# Fitting a minibinder to a SnoaL-like domain

The surface this binder covers, on a SnoaL-like domain-containing protein from Actinomycetes, brings together helix, strand and loop. Aromatic and aliphatic side chains give it a largely hydrophobic character, with polar groups and exposed backbone alongside.

The target sequence: MADGTRIRELVARRAEAMRSGDAAALTADYLPEAVAFTLAPPLRHAAPELTDPATLTAWFTNFDGAVDYEVRDVEVVAGGGVAFCHSLHRLSAVPRGGSGAFVLWFRSTLGLREVDGRWRIAHEHASTPFHMDGTMAAAVDLTP

The starting 64-residue binder: EVLLERSNEDVTIVLERDGDDYVVIVYTPDGSTEVHRSSDKKKAEKYFGIAIALYMNPGRRVRR

Folding the sequences together gives this model.
């Protein structure tokens, strides 16, 4: 199976794990030394937070029912046991307490290494743009 | 007036009415941040939900 296909399958499996609340599957994809630059402070996240399924399990409890998660525009470059992958992600959920559903689109890049025949995440970068209209507000209102 | 609130051990997120404004505030051990203010209640409710997704994330501070 081509490396690009295996990585696309990893991405698809992670979207399904988000929808099913499968924290163990999600956290198992990270290498122990993985680093993430995510959407909220602090600037840097690493183990144990990235690899601890208990924390992600607790995160899922903030929502009524399953979260919805969609990945679009997946592009993969792979070779020599190293890869990067970028995509657009849609998260939608209903917070407990009655505020109604929200939708957030953001962009993500994964840096991956093949270790023991499996592709695993070495780095994750997620972001939204800023509105460049004098407010410099995070652009959490965009859609593709 | 506090309209909605969500908290865990480290983070509290509040949607409140402040006069004509709807305000979303995130409280963490490091302090507080007003992340949204406007007269649009539905927009503020969306920011409340987004704040939950982003700040009640598994990210943890480095411990000493």
């Amino acid at each position: 199976m081509a490396d690009g296909t295996r990585i696309r399958e990893l991405v698809a499996r992670r979207a399904e794990a988000m929808r099913s609340g499968d924290a163990a599957a999600l956290t198992a994809d990270y290498l122990p030394e993985a680093v993430a630059f995510t959407l909220a402070p602090p600037l840097r996240h690493a183990a144990p937070e990235l690899t601890d399924p208990a924390t992600l399990t607790a995160w899922f409890t903030n929502f009524d029912g399953a979260v919805d998660y969609e990945v679009r525009d997946v592009e993969v470059v792979a070779g020599g046991g190293v890869a990067f992958c970028h995509s657009l992600h849609r998260l939608s959920a209903v917070p407990r307490g009655g505020s109604g559903a929200f939708v957030l689109w953001f962009r993500s890049t994964l840096g991956l290494r093949e270790v023991d025949g499996r592709w695993r995440i070495a780095h994750e970068h997620a972001s939204t743009p800023f509105h460049m209209d004098g407010t410099m507000a995070a652009a959490v209102d965009l859609t593709p | 007036e506090v309209l909605l609130e969500r908290s865990n051990e480290d983070v509290t997120i509040v949607l409140e009415r402040d006069g004509d404004d709807y305000v979303v505030i995130v409280y963490t051990p490091d302090g507080s941040t007003e992340v949204h203010r406007s007269s649009d209640k539905k927009k503020a409710e969306k920011y409340f939900g987004i704040a939950i997704a982003l700040y009640m994330n598994p990210g943890r501070r480095v411990r000493r």

Each round makes one change to the reference, the best design so far. All structures and outcomes come from comparing computed models of the complex, and none is measured.

## The first helix and the hydrophobic patch

Q: Does the binder bind the target better with p.Ala53Leu?

A: No, it is predicted to bind worse. Ala53, in the binder's first helix, rests against target Phe63 and Phe102, and its backbone hydrogen-bonds to target Trp59. With leucine, the binder cannot be placed reliably. The larger side chain may crowd those rings.

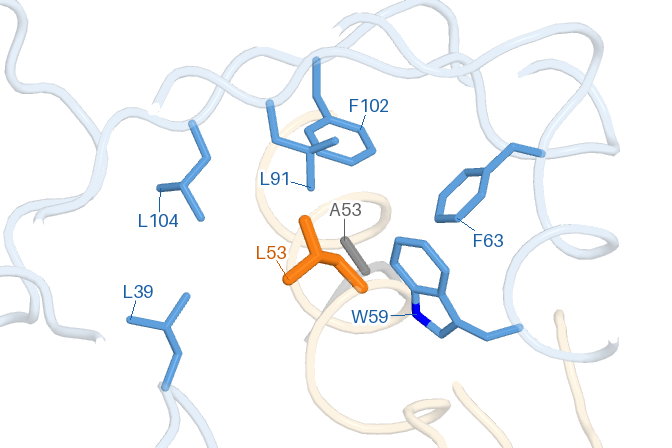
The p.Ala53Leu change, with the old side chain gray, the new one orange, and target residues including Trp59, Phe63 and Phe102 blue. The close-ups each come from a single predicted structure, whose polar contacts are dashed; some don't hold up in repeat predictions, and the text doesn't count them.

Q: Would p.Ile50Trp be a step backward for this binder?

A: Yes, predicted binding worsens. Ile50, on the same helix, nestles against target Phe102 and Val140, while the tryptophan variant has no dependable placement. Both residues are hydrophobic, so size or shape is the likely problem.

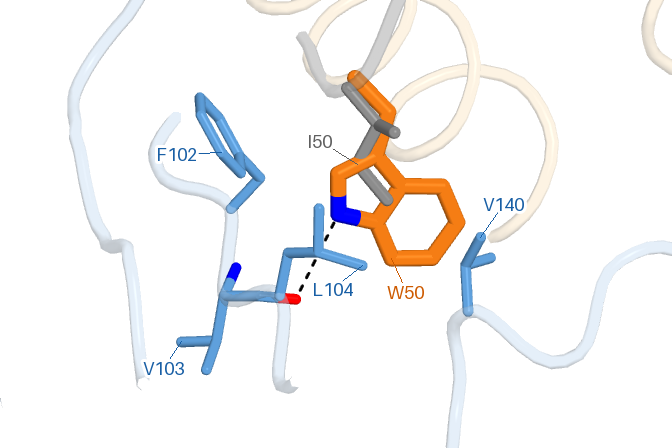
The p.Ile50Trp change beside target Phe102, Leu104 and Val140.

## The connecting loop and the second helix

Q: What verdict would you give p.Gly59Arg?

A: Neutral; predicted binding is flat. Gly59, in the binder's second helix, only grazes target His45 and Glu49. Arginine lies against target His45 and Leu50, hydrogen-bonds to Tyr30, and uses its backbone to bond to His45. It also approaches target Arg14, where repulsion may offset those gains.

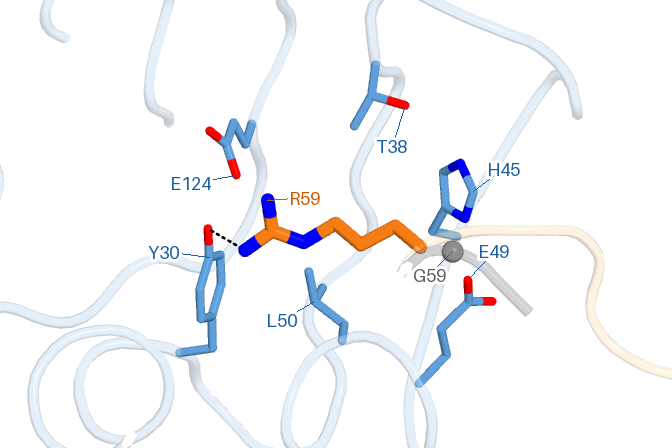
The p.Gly59Arg change with target Tyr30, His45 and Leu50.

Q: With p.Met56Phe, is binding tightened or loosened?

A: Seemingly neither, in the model. Met56, in the binder's loop, leans on target Asn62. Phenylalanine keeps that contact and adds a hydrogen bond from its backbone. Elsewhere, the binder's first strand gains contacts with target Arg96 to Gly98, while binder Tyr55 leaves target Ala40.

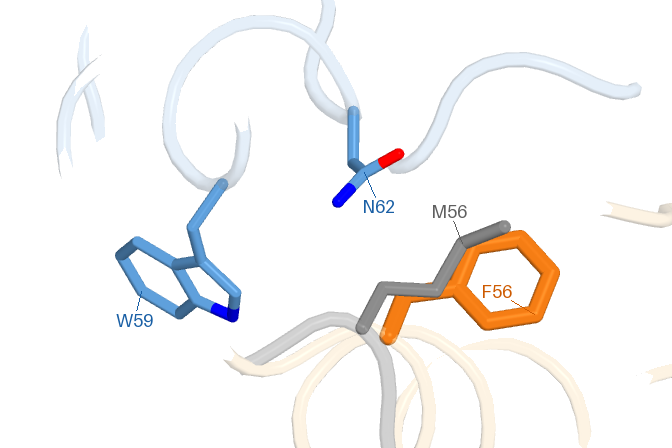
The p.Met56Phe change near target Trp59 and Asn62.

Q: Does the binder do better with p.Arg60Leu?

A: No, predicted binding is about the same. Arg60, in the second helix, has no consistent partner, and leucine merely brushes target Pro41, Pro42 and His45. It probably buries too little surface to matter.

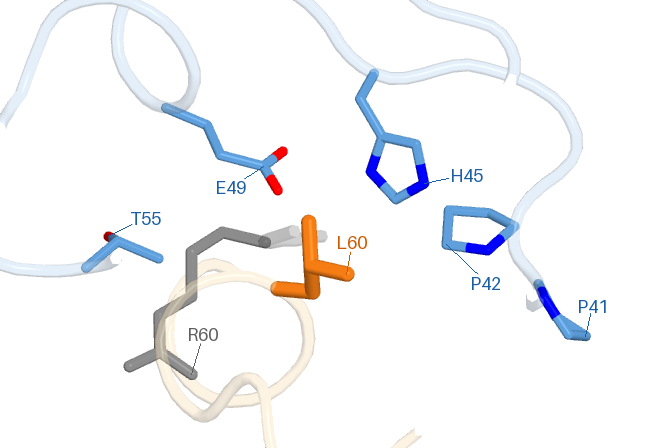
The p.Arg60Leu change with target Pro41, Pro42 and His45.

Q: Would p.Pro58Lys be a step backward?

A: No, the prediction is more like standing still. Pro58, in the binder's loop, touches target Thr55, Leu56 and Trp59, whereas lysine finds no lasting contact. Binder Asn57 now meets Trp59, which may compensate.

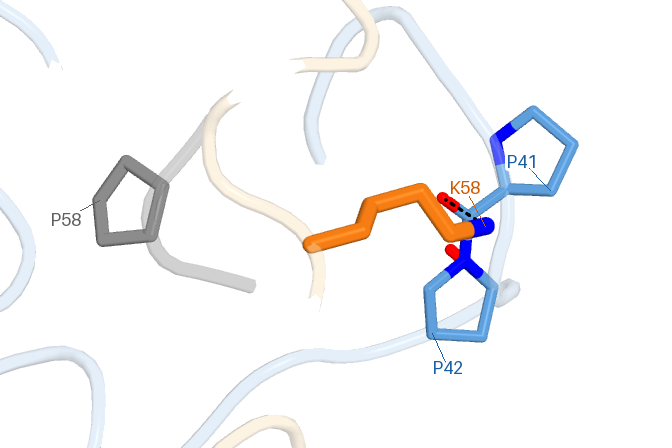
The p.Pro58Lys change near target Pro41 and Pro42, with the old binder overlaid on the new pose.

Q: What is the verdict on p.Gly59Met?

A: Neutral; computed binding holds level. Methionine replaces glycine's faint touches with contacts to target His45 and Leu50, including a backbone hydrogen bond to His45, while binder Met56 loses target Asn62. Since an uncharged residue gains nothing either, repulsion alone is unlikely to explain the arginine result.

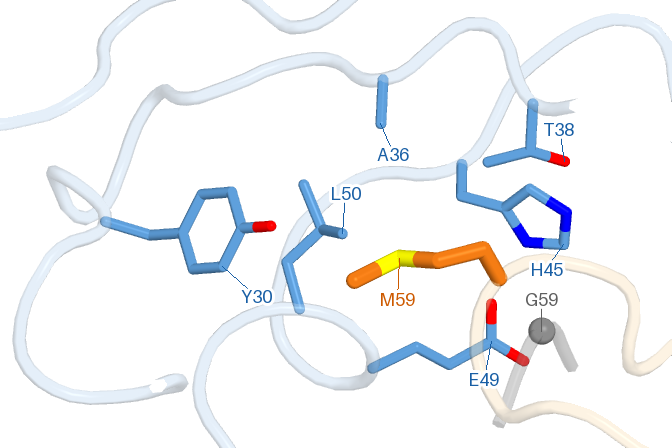
The p.Gly59Met change beside target His45, Glu49 and Leu50.

## The helix face along target Phe102

Q: With p.Lys46Asn, is binding tightened or loosened?

A: Tightened, by the look of the model. Lys46, in the first helix, only skims target Ala101 and Phe102. Asparagine settles against Phe102 and hydrogen-bonds to the backbone of target Val103; its short amide seems well suited to an exposed strand.

Binder Ile50 also reaches target Leu104, although binder Phe48, Met56 and Pro58 lose their packing against target Ser99, Asn62 and Thr55, respectively. This design replaces the starting one as the reference.

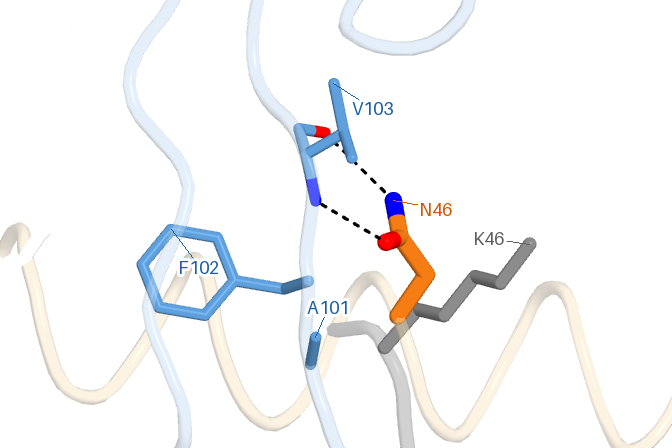
The p.Lys46Asn change with target Ala101, Phe102 and Val103.

Q: Does the binder bind better with p.Gly49Ile?

A: No, the prediction is far worse. Gly49, one helical turn along, lightly touches target Pro95 and Phe102. With isoleucine, no convincing complex emerges. Glycine's value here may be that it lets the helix approach closely.

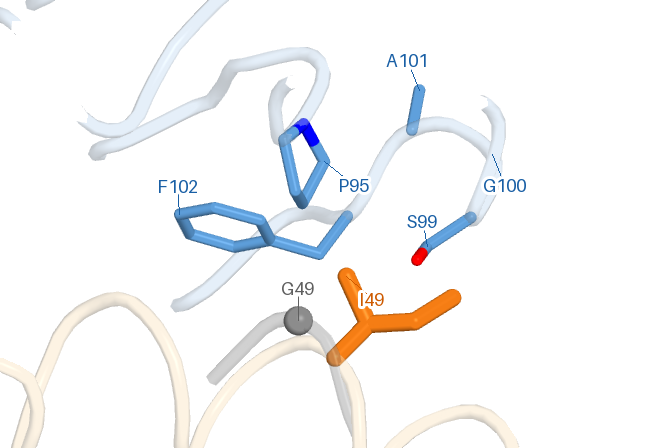
The p.Gly49Ile change near target Pro95, Ser99 and Phe102.

Q: Would p.Gly49Trp set the binder back?

A: Yes, predicted binding worsens sharply. Putting a large ring where glycine skirts target Pro95 and Phe102 again leaves the binder's placement uncertain. Branched and aromatic replacements both fare badly, suggesting a lack of room.

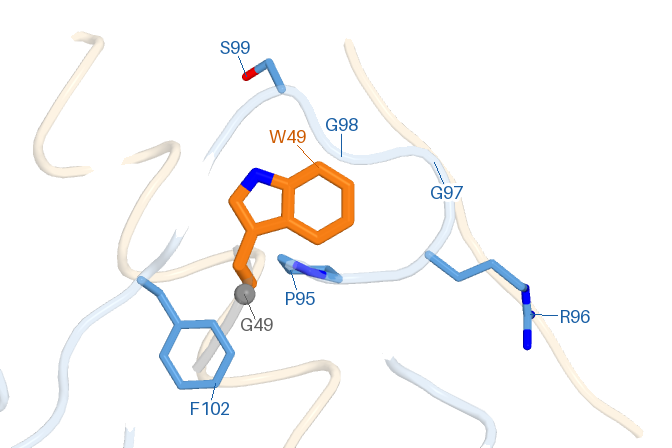
The p.Gly49Trp change with target Pro95, Arg96 and Phe102.

## Across both helices and their loop

Q: What verdict would you give p.Arg60Tyr?

A: Neutral; modelled binding is flat. In this reference, binder Arg60 grazes target His45 and Glu49, and tyrosine trades that for an equally faint touch on Pro42. Binder Asn57 picks up target Trp59 without evident benefit.

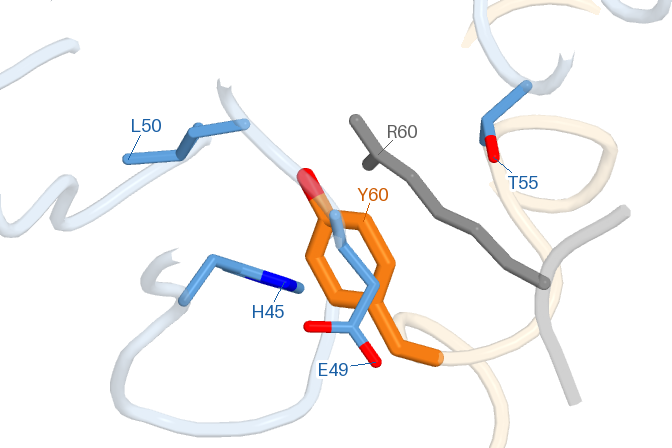
The p.Arg60Tyr change near target His45 and Glu49, with the old binder overlaid on the new pose.

Q: Does p.Ala53Trp tighten or loosen binding?

A: It loosens it greatly, according to the prediction. Alanine fits against target Phe63 and Phe102 while bonding to Trp59, but tryptophan yields no trustworthy arrangement. Its double ring probably needs more space than this aromatic cluster offers.

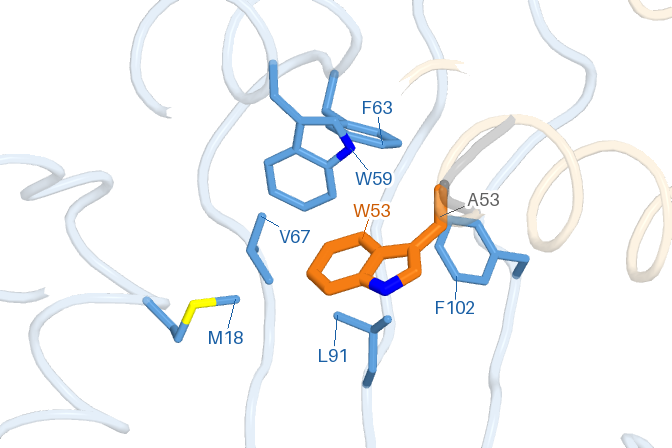
The p.Ala53Trp change among target Trp59, Phe63, Leu91 and Phe102.

Q: Does p.Ala53Leu improve binding now that the binder carries Asn46?

A: No, it is again predicted to be worse. This time the complex can be read: leucine keeps the backbone bond to target Trp59 and presses against Trp59, Leu91 and Phe102. Alanine's contact with Phe63 is gone, and binder Tyr55 loses target Pro41. The extra bulk may disturb how the helix sits.

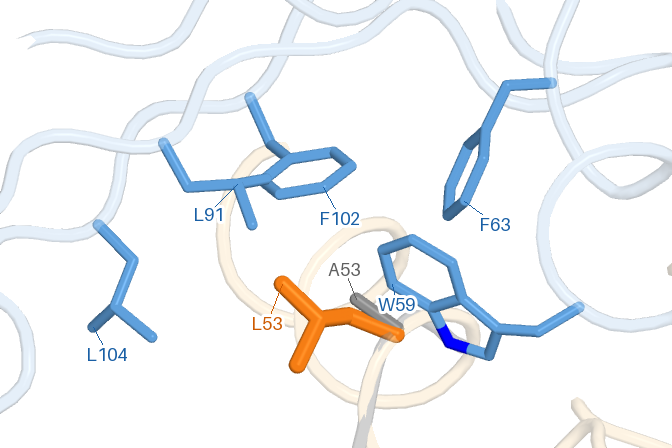
The p.Ala53Leu change beside target Trp59, Leu91 and Phe102.

Q: Would p.Arg60Gly be a step backward?

A: No, computed binding stands still. Arginine's glancing contacts with target His45 and Glu49 dwindle to a brush with Glu49, and the binder shifts position. This side chain appears dispensable for binding.

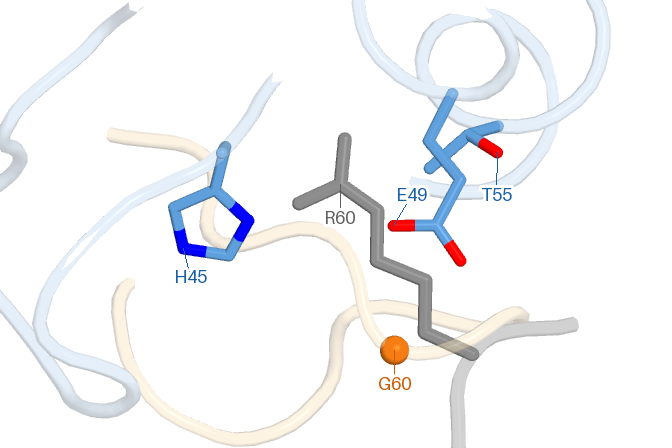
The p.Arg60Gly change with target His45, Glu49 and Thr55.

Q: How would you judge p.Tyr47Phe?

A: Neutral; predicted binding hardly moves. Either ring, projecting from the first helix, rests on target Val140, so tyrosine's hydroxyl seems to add little.

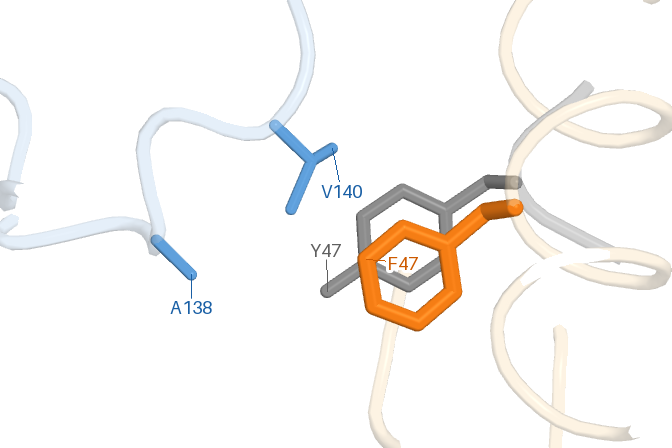
The p.Tyr47Phe change near target Ala138 and Val140.

Q: With p.Met56Leu, is binding tightened or loosened?

A: Seemingly neither, as modelled. In this reference, binder Met56 hydrogen-bonds through its backbone to target Asn62. Leucine keeps the bond and also leans on Asn62, while binder Ile52 gains target Phe63. The added contacts bring no clear advantage.

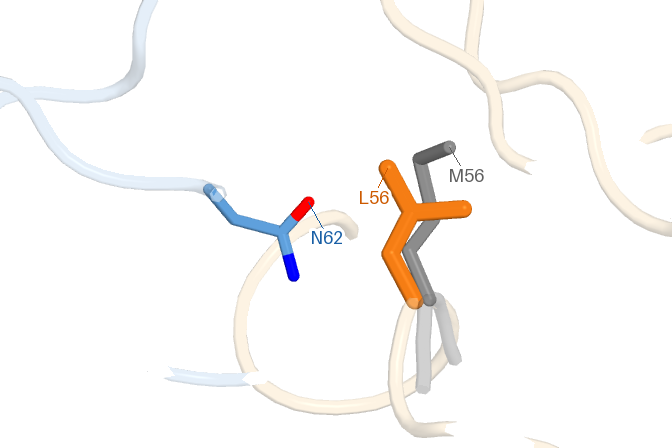
The p.Met56Leu change beside target Asn62.

Q: Does the binder bind better with p.Ile50Glu?

A: No, it is predicted to bind far worse. Binder Ile50 sits among target Phe102, Leu104 and Val140, and the glutamate variant cannot be docked with confidence. Burying a charge in that oily patch would probably cost hydration without supplying a polar partner.

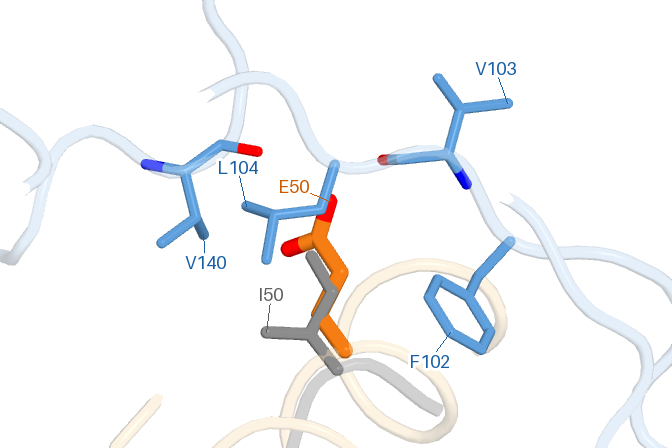
The p.Ile50Glu change among target Phe102, Leu104 and Val140.

## Around target Asn62 and Arg96

Q: Would p.Arg6Phe be a step backward?

A: No, it is a predicted step forward. Arg6, on the binder's first strand, hydrogen-bonds to target Asn62 and the backbone of Arg96, but sits near Arg96's positive charge. Phenylalanine instead lies against Asn62, Pro95 and Arg96. Packing and relief from repulsion plausibly outweigh the lost bonds.

Binder Phe48 and Met56 regain their packing on target Ser99 and Asn62, while binder Ile52, Ala53 and Pro58 lose target Asn62, Phe63 and Ala58, respectively. Phe6 joins Asn46 in the reference.

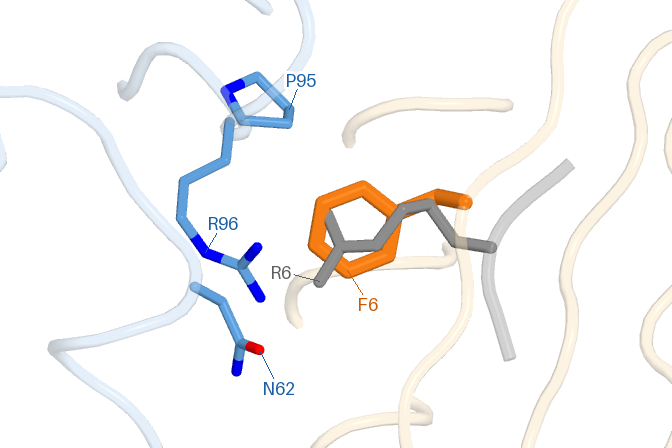
The p.Arg6Phe change with target Asn62, Pro95 and Arg96.

Q: What verdict would you give p.Met56Ala?

A: Favourable; predicted binding goes up. Methionine rests on target Asn62, which alanine scarcely reaches. The binder shifts, letting its Asn8 and Asn57 hydrogen-bond to Asn62 and its Ser7 backbone bond to target Arg96, though Phe6 leaves target Pro95.

Phenylalanine and leucine are neutral here, so a smaller residue may make room for this polar network, although those rounds use earlier references. The change is kept.

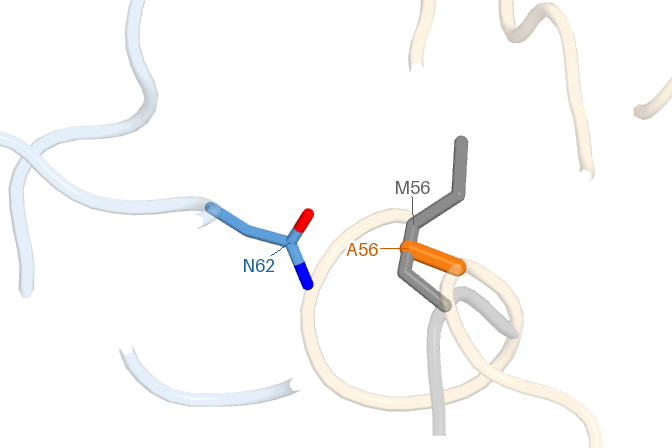
The p.Met56Ala change beside target Asn62.

## The whole interface

The best design carries p.Arg6Phe/p.Lys46Asn/p.Met56Ala. It is predicted to bind far better than the start, and its interface is modelled with confidence.

Its sequence: EVLLEFSNEDVTIVLERDGDDYVVIVYTPDGSTEVHRSSDKKKAENYFGIAIALYANPGRRVRR

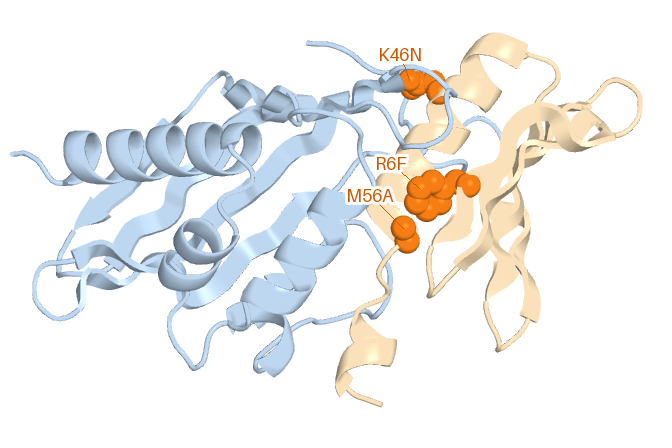
The final complex, with the target pale blue, the binder pale orange, and side chains that differ from the start as orange spheres.

The predictions favor a closely seated, hydrophobic first helix. Binder Ile50 covers target Phe102, Leu104 and Val140, supported by an aromatic ring at binder position 47. Binder Ile52 meets target Phe63 and Pro95, and binder Leu54 meets target Leu39, though neither is varied here. Keep binder positions 49 and 53 tiny, and avoid a bulky ring or negative charge at 50.

Around that core, the models prefer a short amide at binder position 46 to reach the target's backbone, an uncharged ring at 6 beside target Arg96, and a small residue at 56 that leaves target Asn62 accessible to hydrogen bonds. The replacements tried at binder positions 58 to 60 make little predicted difference, even when they add contacts.